Designing an antibody Fv against ribonuclease P protein

The target is the ribonuclease P protein component from Candidatus Pelagibacterales: MKIETLKSSKDFKRLKSGKFHRSHSFLLQGMENFNSKKPRVGYTVTKQNGNAVIRNRIKRRLKSAAQDVFNNIEDKKWDYVMIGKKNALIISFDKLKSEIEFAINKIHKS

The starting Fv is: VH: DVQLQESGPSLVKPSQTLSLTCSVTGDSDDDDAFSWIRKFPGNRLEYMGYVLGDGRTNYNPSLKSRISITRDTSKNQYYLDLNSVTTEDTATYYCANFDDGYWGQGTLVTVSA VL: DIVLTQSPATLSVTPGNSVSLSCRASQSVSFVLHWYQQKSHESPRLLIKYASIRASGIPSRFSGSGSGTDFTLSINSVETEDFGMYFCQQEYNDPFTFGGGTKLEIK

Co-folded model of the target and the binder:
């Protein structure tokens, strides 16, 4: 089952009051959503990280790396936003997946 | 590129609050985080904490009762307040951005009666 | 707190020779270990991030390796501008911590 996409600007704004974990590759934000049956994940990249082509590449890489990690928690009733950084294109894919897994575990335990 | 510059008093008396400013110029990311780090005499570095673009903070637990890191988005400035200082807080204080790992030049603060 | 122990404390080298600097963590930091250089009267400069990735503008003579608890910074064919202090830093677990440093000096 594919992870549901969080797209609403209202939802992105709401998650700024949630838990967070900062790495060099991304900022992860998250909070429980008891009205959802499965995780929802939104992705964004600010303009300072590059032009539209570069920003879309960052988003795609994050989506790809995160999909495997979120599939392991598909029963979790949480919403997440990942704010991507240029380093997400530089770090190896396996290291990026490991950072995402660590970040998710970190915010769940906080 | 991003450039950082610390400013504030070089001498603070014990029990007072140490207050420093980090001024950031260049192409900083609004969602970047900015850190304060200090270097004690003898070259020991201590990570003090950071502030996100939206104002949320993460502090070193050893400082949590005394530290406040804040920002003014309109001025692109970041602030460190350290309360109730002692001579053990004498150090060179740096600010740094998280995205690129750029540090300012540092400012020496001496705590002395 | 995760303690990072750097060795040796001082390393004397003739320019042109290669050196390795060690950083050992008291518990695993996975790959989230960074290396900084600080020359006299300068701010720290990020050299290596995530154990092995050179930061922008860093010469290829600098390389990093390791994971878990044992990390190495290698400088192939040391140049005169490389002398100074080197610090490792972990960002795996709070609070972030630094090593005590290795001074690289001319022999």
């Amino acid at each position: 089952m594919k992870i549901e996409t969080l797209k609403s600007s209202k939802d992105f704004k709401r998650l700024k009051s949630g838990k967070f974990h900062r790495s060099h590759s991304f900022l992860l934000q998250g909070m429980e959503n008891f009205n959802s049956k499965k995780p929802r994940v939104g992705y964004t990249v600010t303009k300072q990280n590059g032009n539209a082509v570069i920003r879309n590449r960052i988003k795609r890489r994050l989506k790809s790396a995160a999909q495997d990690v979120f599939n392991n928690i598909e029963d979790k009733k949480w919403d997440y936003v990942m704010i991507g950084k240029k380093n997400a294109l530089i770090i190896s894919f396996d290291k990026l997946k490991s950072e995402i897994e660590f970040a998710i575990n970190k915010i769940h335990k906080s | 590129d991003v450039q950082l510059q610390e400013s504030g008093p070089s001498l603070v008396k014990p029990s007072q609050t140490l207050s420093l400013t980090c001024s950031v110029t260049g192409d900083s990311d609004d969602d970047d985080a900015f850190s304060w780090i200090r270097k004690f005499p003898g070259n020991r570095l201590e990570y003090m904490g950071y502030v996100l673009g939206d104002g949320r903070t993460n502090y070193n637990p050893s400082l949590k009762s005394r530290i406040s890191i804040t920002r003014d988005t309109s001025k692109n400035q970041y602030y460190l307040d350290l309360n109730s200082v002692t001579t053990e807080d004498t150090a060179t204080y740096y600010c740094a951005n998280f995205d690129d790992g750029y540090w300012g030049q540092g400012t020496l603060v001496t705590v002395s009666a | 707190d995760i303690v990072l122990t750097q060795s040796p404390a001082t390393l004397s080298v003739t320019p042109g020779n290669s050196v390795s600097l060690s950083c050992r963590a008291s518990q695993s930091v996975s790959f989230v270990l960074h290396w900084y250089q600080q020359k006299s009267h300068e701010s720290p400069r990020l050299l290596i991030k995530y154990a092995s990735i050179r930061a922008s503008g860093i010469p290829s003579r600098f390389s990093g390796s390791g994971s878990g608890t044992d990390f190495t910074l290698s400088i192939n064919s040391v140049e005169t501008e490389d002398f100074g202090m080197y610090f490792c830093q972990q960002e795996y677990n709070d609070p972030f911590t630094f090593g005590g440093g290795t001074k690289l000096e001319i022999k």

Binder residues are marked VH or VL and numbered sequentially along each chain; unmarked residues belong to the target. The site combines basic side chains (R22, K85, K95, K106), hydrophobic ones (F20, L27, I91, F102) and a loop bearing H24. All structures and binding outcomes here come from computation, not measurement. Each round mutates the reference, the best design so far.

What does VL F31->L/Y92->L do, when the phenylalanine lies against K95, S98 and E99, and the tyrosine against F102?

Prediction: Binding is greatly reduced, with no reliable pose. Leucines may cover this helix less well than rings.

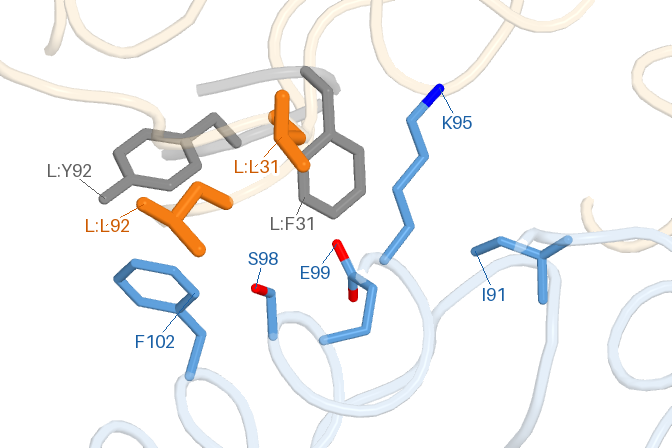
VL F31->L/Y92->L near K95, E99 and F102, with old side chains gray, new ones orange and target residues blue. Dashes in these pictures mark polar contacts in a single prediction; the discussion ignores those that don't recur across predictions.

VH D31 touches T46 and makes a backbone hydrogen bond to K85, while VL Y92 meets F102. What follows from VH D31->G/VL Y92->E?

Prediction: The Fv is expected to bind far more weakly and cannot be placed with confidence. Glycine may loosen the loop, and glutamate probably suits F102 poorly.

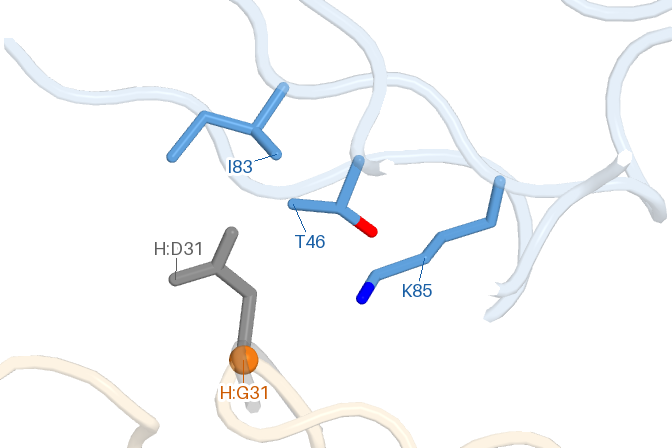
VH D31->G overlaid on the reference pose, near T46, I83 and K85.

How does VH T57->K/F98->S fare? The threonine grazes F20; the phenylalanine rests on R22, S23 and H24.

Prediction: Binding falls sharply, leaving the pose uncertain. Lost packing or added positive charge near a basic site could be responsible.

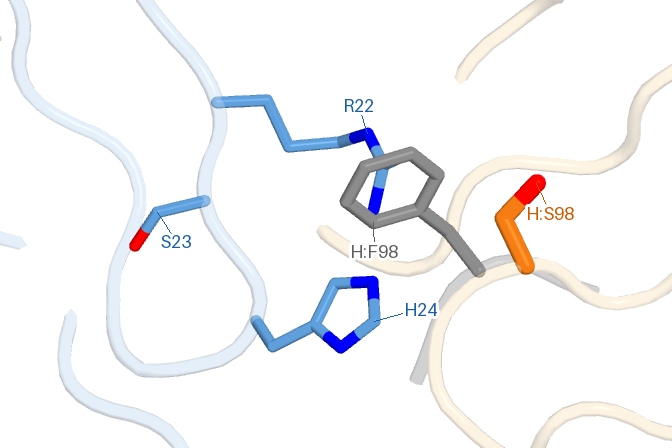
VH F98->S beside R22, S23 and H24.

What about VH D31->N/F98->L, replacing the aspartate at T46 and K85 and the ring on R22, S23 and H24?

Prediction: Binding is improved, and this becomes the reference. VH N31 reaches L27 and I83, VH L98 lies against R22, and both keep their backbone hydrogen bonds. The VH D32 salt bridge moves from R22 to K85, which VH D29 releases. A neutral amide may suit the hydrophobic patch better, though either mutation could drive the gain.

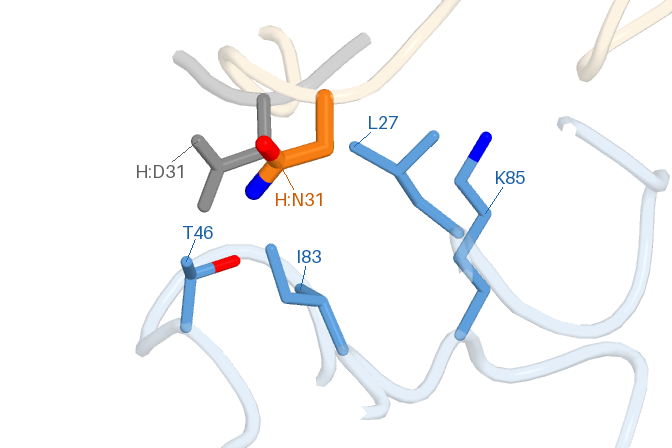
VH D31->N among L27, T46, I83 and K85.

VH D29 hydrogen-bonds to T46 and N49, and VL E91 engages R22 and H24. What does VH D29->S/VL E91->D change?

Prediction: Binding is much reduced. VL D91 keeps both partners, but VH S29 makes no lasting contact, and VH N31 and VH D32 lose their bonds to K85. The likelier cause is a poorly anchored CDR-H1.

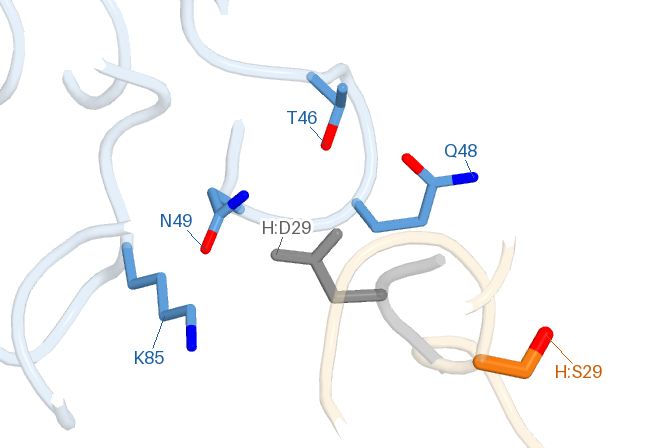
VH D29->S near T46, Q48 and N49.

What comes of VL Y50->R/Y92->F? The first tyrosine hydrogen-bonds to E99 and the H24 backbone and touches I91; the second meets F102.

Prediction: Far weaker binding is expected, and no dependable pose emerges. Arginine probably cannot reproduce the packing and hydrogen bonds of VL Y50.

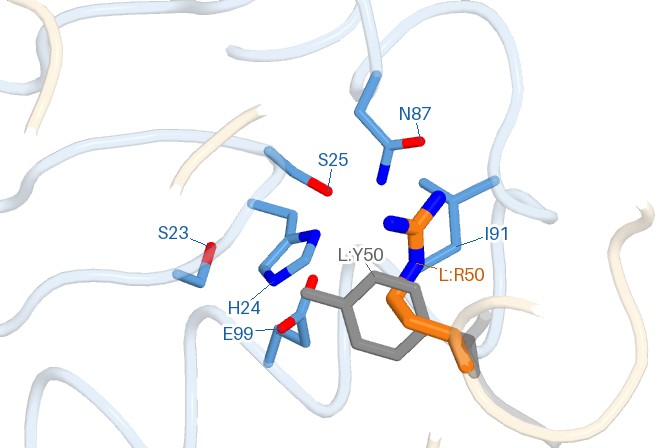
VL Y50->R overlaid on the reference pose, near H24, I91 and E99.

VH D27 brushes Q48, and VH Y50 sits against F20 and R22. What happens with VH D27->Q/Y50->H?

Prediction: Binding drops steeply, without a clear pose. The smaller histidine may cover F20 and R22 less well.

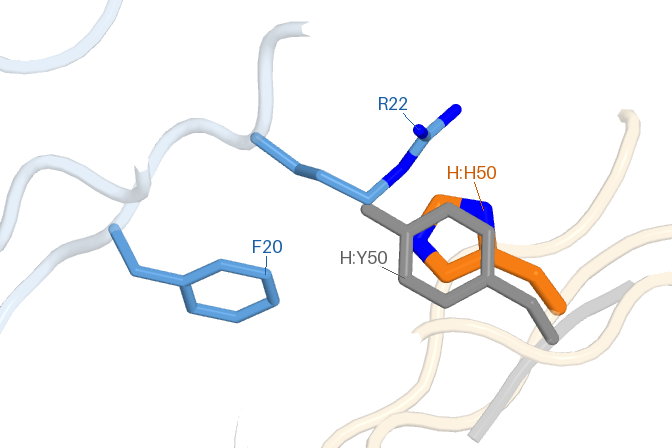
VH Y50->H beside F20 and R22.

How about VH D99->E/VL Y50->S, where the aspartate forms salt bridges with R22 and K85 and the tyrosine spans H24, I91 and E99?

Prediction: Binding is greatly reduced. VH E99 preserves both bridges, but VL S50 retains only a backbone hydrogen bond to K95, suggesting that the missing tyrosine is the main cost.

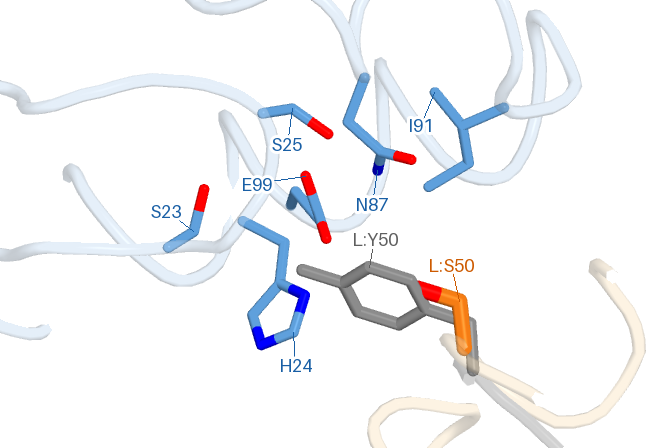
VL Y50->S near H24, I91 and E99.

VL F31 contacts K95, S98 and E99, and VL S52 hydrogen-bonds to K95. What is the effect of VL F31->W/S52->T?

Prediction: The variant is predicted to bind more weakly. Both new residues keep the same partners, so the contacts do not explain the decline.

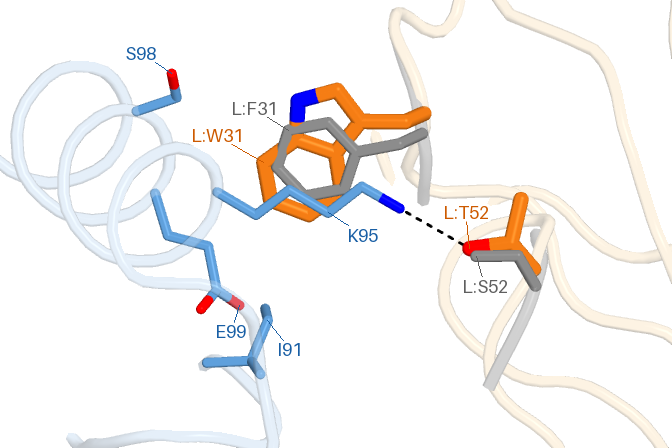
VL F31->W/S52->T beside K95, S98 and E99.

What does VH D99->G/VL N93->K do, given that the aspartate pairs with R22 and K85 and the asparagine hydrogen-bonds to K106?

Prediction: Binding is heavily reduced, and the pose is unresolved. Glycine offers no side chain to pack, and lysine may repel K106.

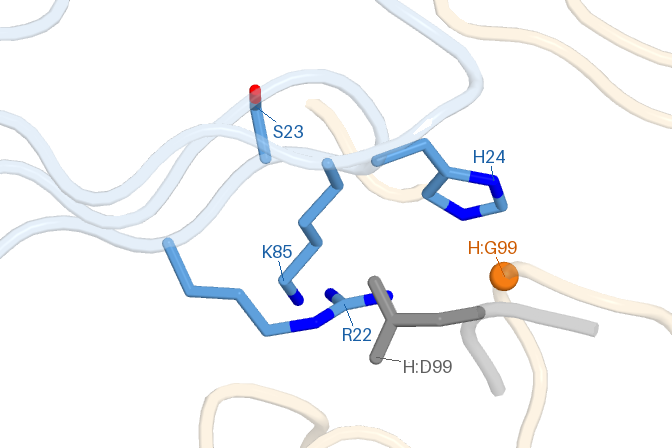
VH D99->G overlaid on the reference pose, near R22 and K85.

VL F31 lies along K95, S98 and E99, while VL E91 bonds to R22 and H24. How does VL F31->D/E91->Y fare?

Prediction: Much weaker binding is expected, with no trustworthy pose. Aspartate may repel E99, and tyrosine cannot form the R22 salt bridge.

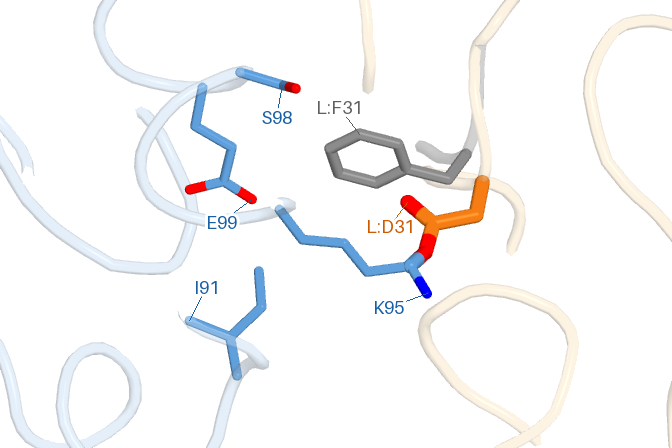
VL F31->D near K95, S98 and E99.

What follows from VH D29->S/D32->W, when the first aspartate bonds to T46 and N49 and the second pairs with K85?

Prediction: Binding falls sharply. VH W32 leans on I83 and K85, but VH S29 only skims Q48 and N49. The new packing apparently cannot repay the lost polar contacts.

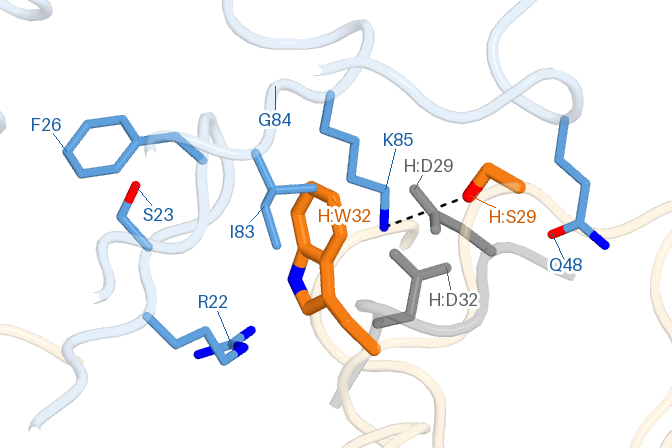
VH D29->S/D32->W near Q48, I83 and K85.

VH L98 touches R22 and makes a backbone hydrogen bond to H24; VL I53 meets I91. What about VH L98->F/VL I53->Y?

Prediction: Binding is reduced. VL Y53 adds contacts with I90, K95 and the S92 backbone. However, VH F98 touches H24 without the hydrogen bond, and VL E91 loses its R22 salt bridge. The extra bulk may disturb polar pairing.

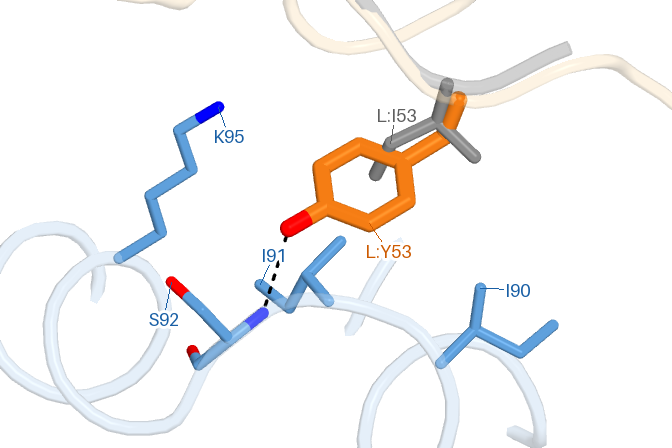
VL I53->Y among I90, I91, S92 and K95.

What happens with VH D99->Q/VL K49->Y? The aspartate bridges to R22 and K85, and the framework lysine hydrogen-bonds to N87.

Prediction: The Fv is predicted to bind more tightly and becomes the reference. VH Q99 packs against R22 and H24, with a backbone hydrogen bond to the latter. VL Y49 keeps the N87 bond and also meets H24. Enclosing H24 and removing a positive charge may together outweigh the lost salt bridges.

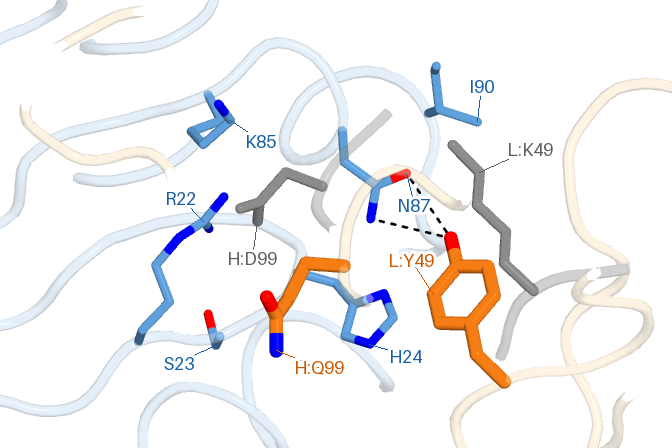
VH D99->Q/VL K49->Y around R22, H24, K85 and N87.

VH R56 rests on F20 and hydrogen-bonds to Q29 and the K16 backbone; VL I53 touches I91 and K95. What does VH R56->F/VL I53->L change?

Prediction: Binding is greatly reduced, and no convincing pose is found. A plausible cause is that phenylalanine cannot supply arginine's hydrogen bonds.

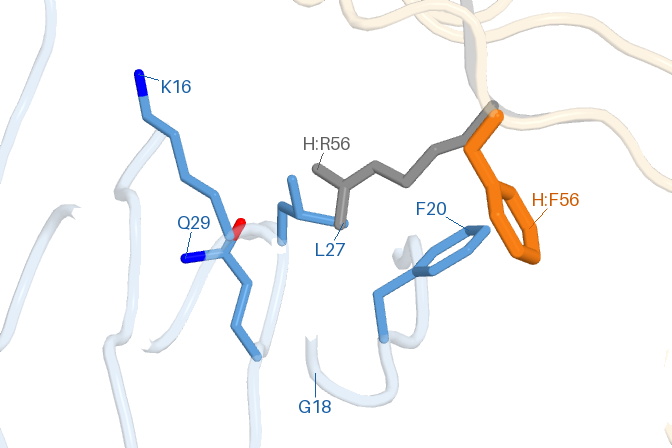
VH R56->F overlaid on the reference pose, near K16, F20 and Q29.

How does VH L52->M/Q99->H fare, with the leucine on F20 and the glutamine on R22 and H24?

Prediction: Binding is improved, and both mutations carry forward. VH M52 spans F20, R22 and L27. VH H99 lies along R22, S23 and H24, hydrogen-bonding to R22 and the S23 backbone. Methionine's flexible reach and histidine's polar ring may both help.

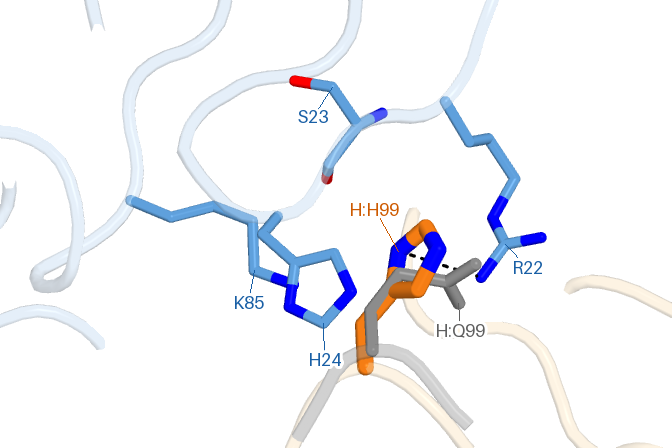
VH Q99->H beside R22, S23 and H24.

What comes of VH R56->G/H99->T, replacing the arginine at F20 and Q29 and the histidine along R22, S23 and H24?

Prediction: Binding drops steeply, leaving no reliable pose. Both replacements are probably too short to maintain those contacts.

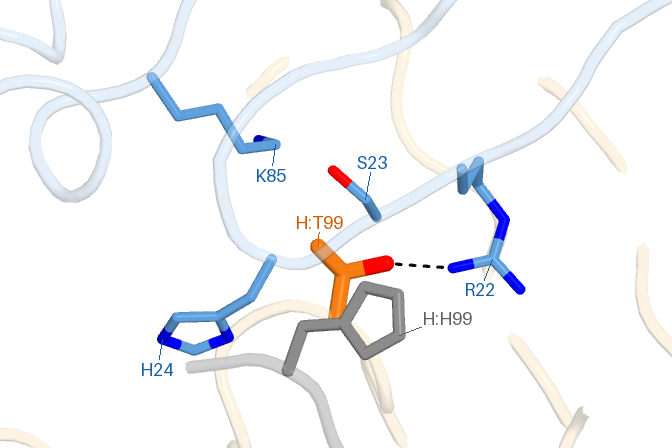
VH H99->T beside R22, S23 and H24.

VH D29 hydrogen-bonds to T46 and touches Q48, while VH D100 forms a salt bridge with K85. What does VH D29->Y/D100->W do?

Prediction: The variant is predicted to bind more weakly. VH Y29 keeps only Q48, and VH W100 just grazes N49. The rings seem to return too little for the polar bonds they remove.

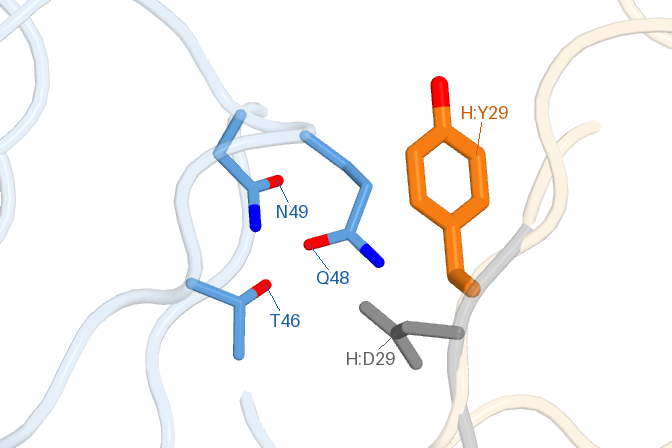
VH D29->Y near T46, Q48 and N49.

The best design carries VH D31->N/L52->M/F98->L/D99->H and VL K49->Y, and is predicted to bind far more tightly than the start, in a confident pose: VH: DVQLQESGPSLVKPSQTLSLTCSVTGDSDDNDAFSWIRKFPGNRLEYMGYVMGDGRTNYNPSLKSRISITRDTSKNQYYLDLNSVTTEDTATYYCANLHDGYWGQGTLVTVSA VL: DIVLTQSPATLSVTPGNSVSLSCRASQSVSFVLHWYQQKSHESPRLLIYYASIRASGIPSRFSGSGSGTDFTLSINSVETEDFGMYFCQQEYNDPFTFGGGTKLEIK

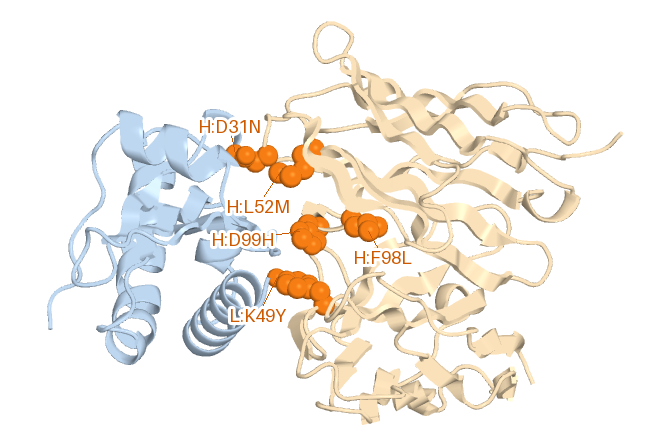
The final complex, with the target pale blue, the binder pale orange and side chains that differ from the start as orange spheres.

What does this target want from a binder? Mutations come in pairs throughout, so individual preferences are inferred. The predictions favor polar rings around R22 and H24: histidine at VH 99 and tyrosines at VH 50, VL 49 and VL 50. Over the strands bearing F20, L27 and I83, they favor methionine at VH 52 and neutral asparagine at VH 31, the latter accompanied by leucine at VH 98. Against the helix bearing F102, they favor keeping the aromatic VL F31 and VL Y92.

Although the site is basic, charge appears useful only in particular places: VH D29 at T46, VH D100 at K85 and VH R56 at Q29. Salt bridges at VH 99 can give way to packing and hydrogen bonds. The predictions argue against cutting central side chains down to glycine, serine or threonine, putting acids in place of the VL aromatics, and replacing polar anchors at VH 29, 56 or 100 with bulky rings.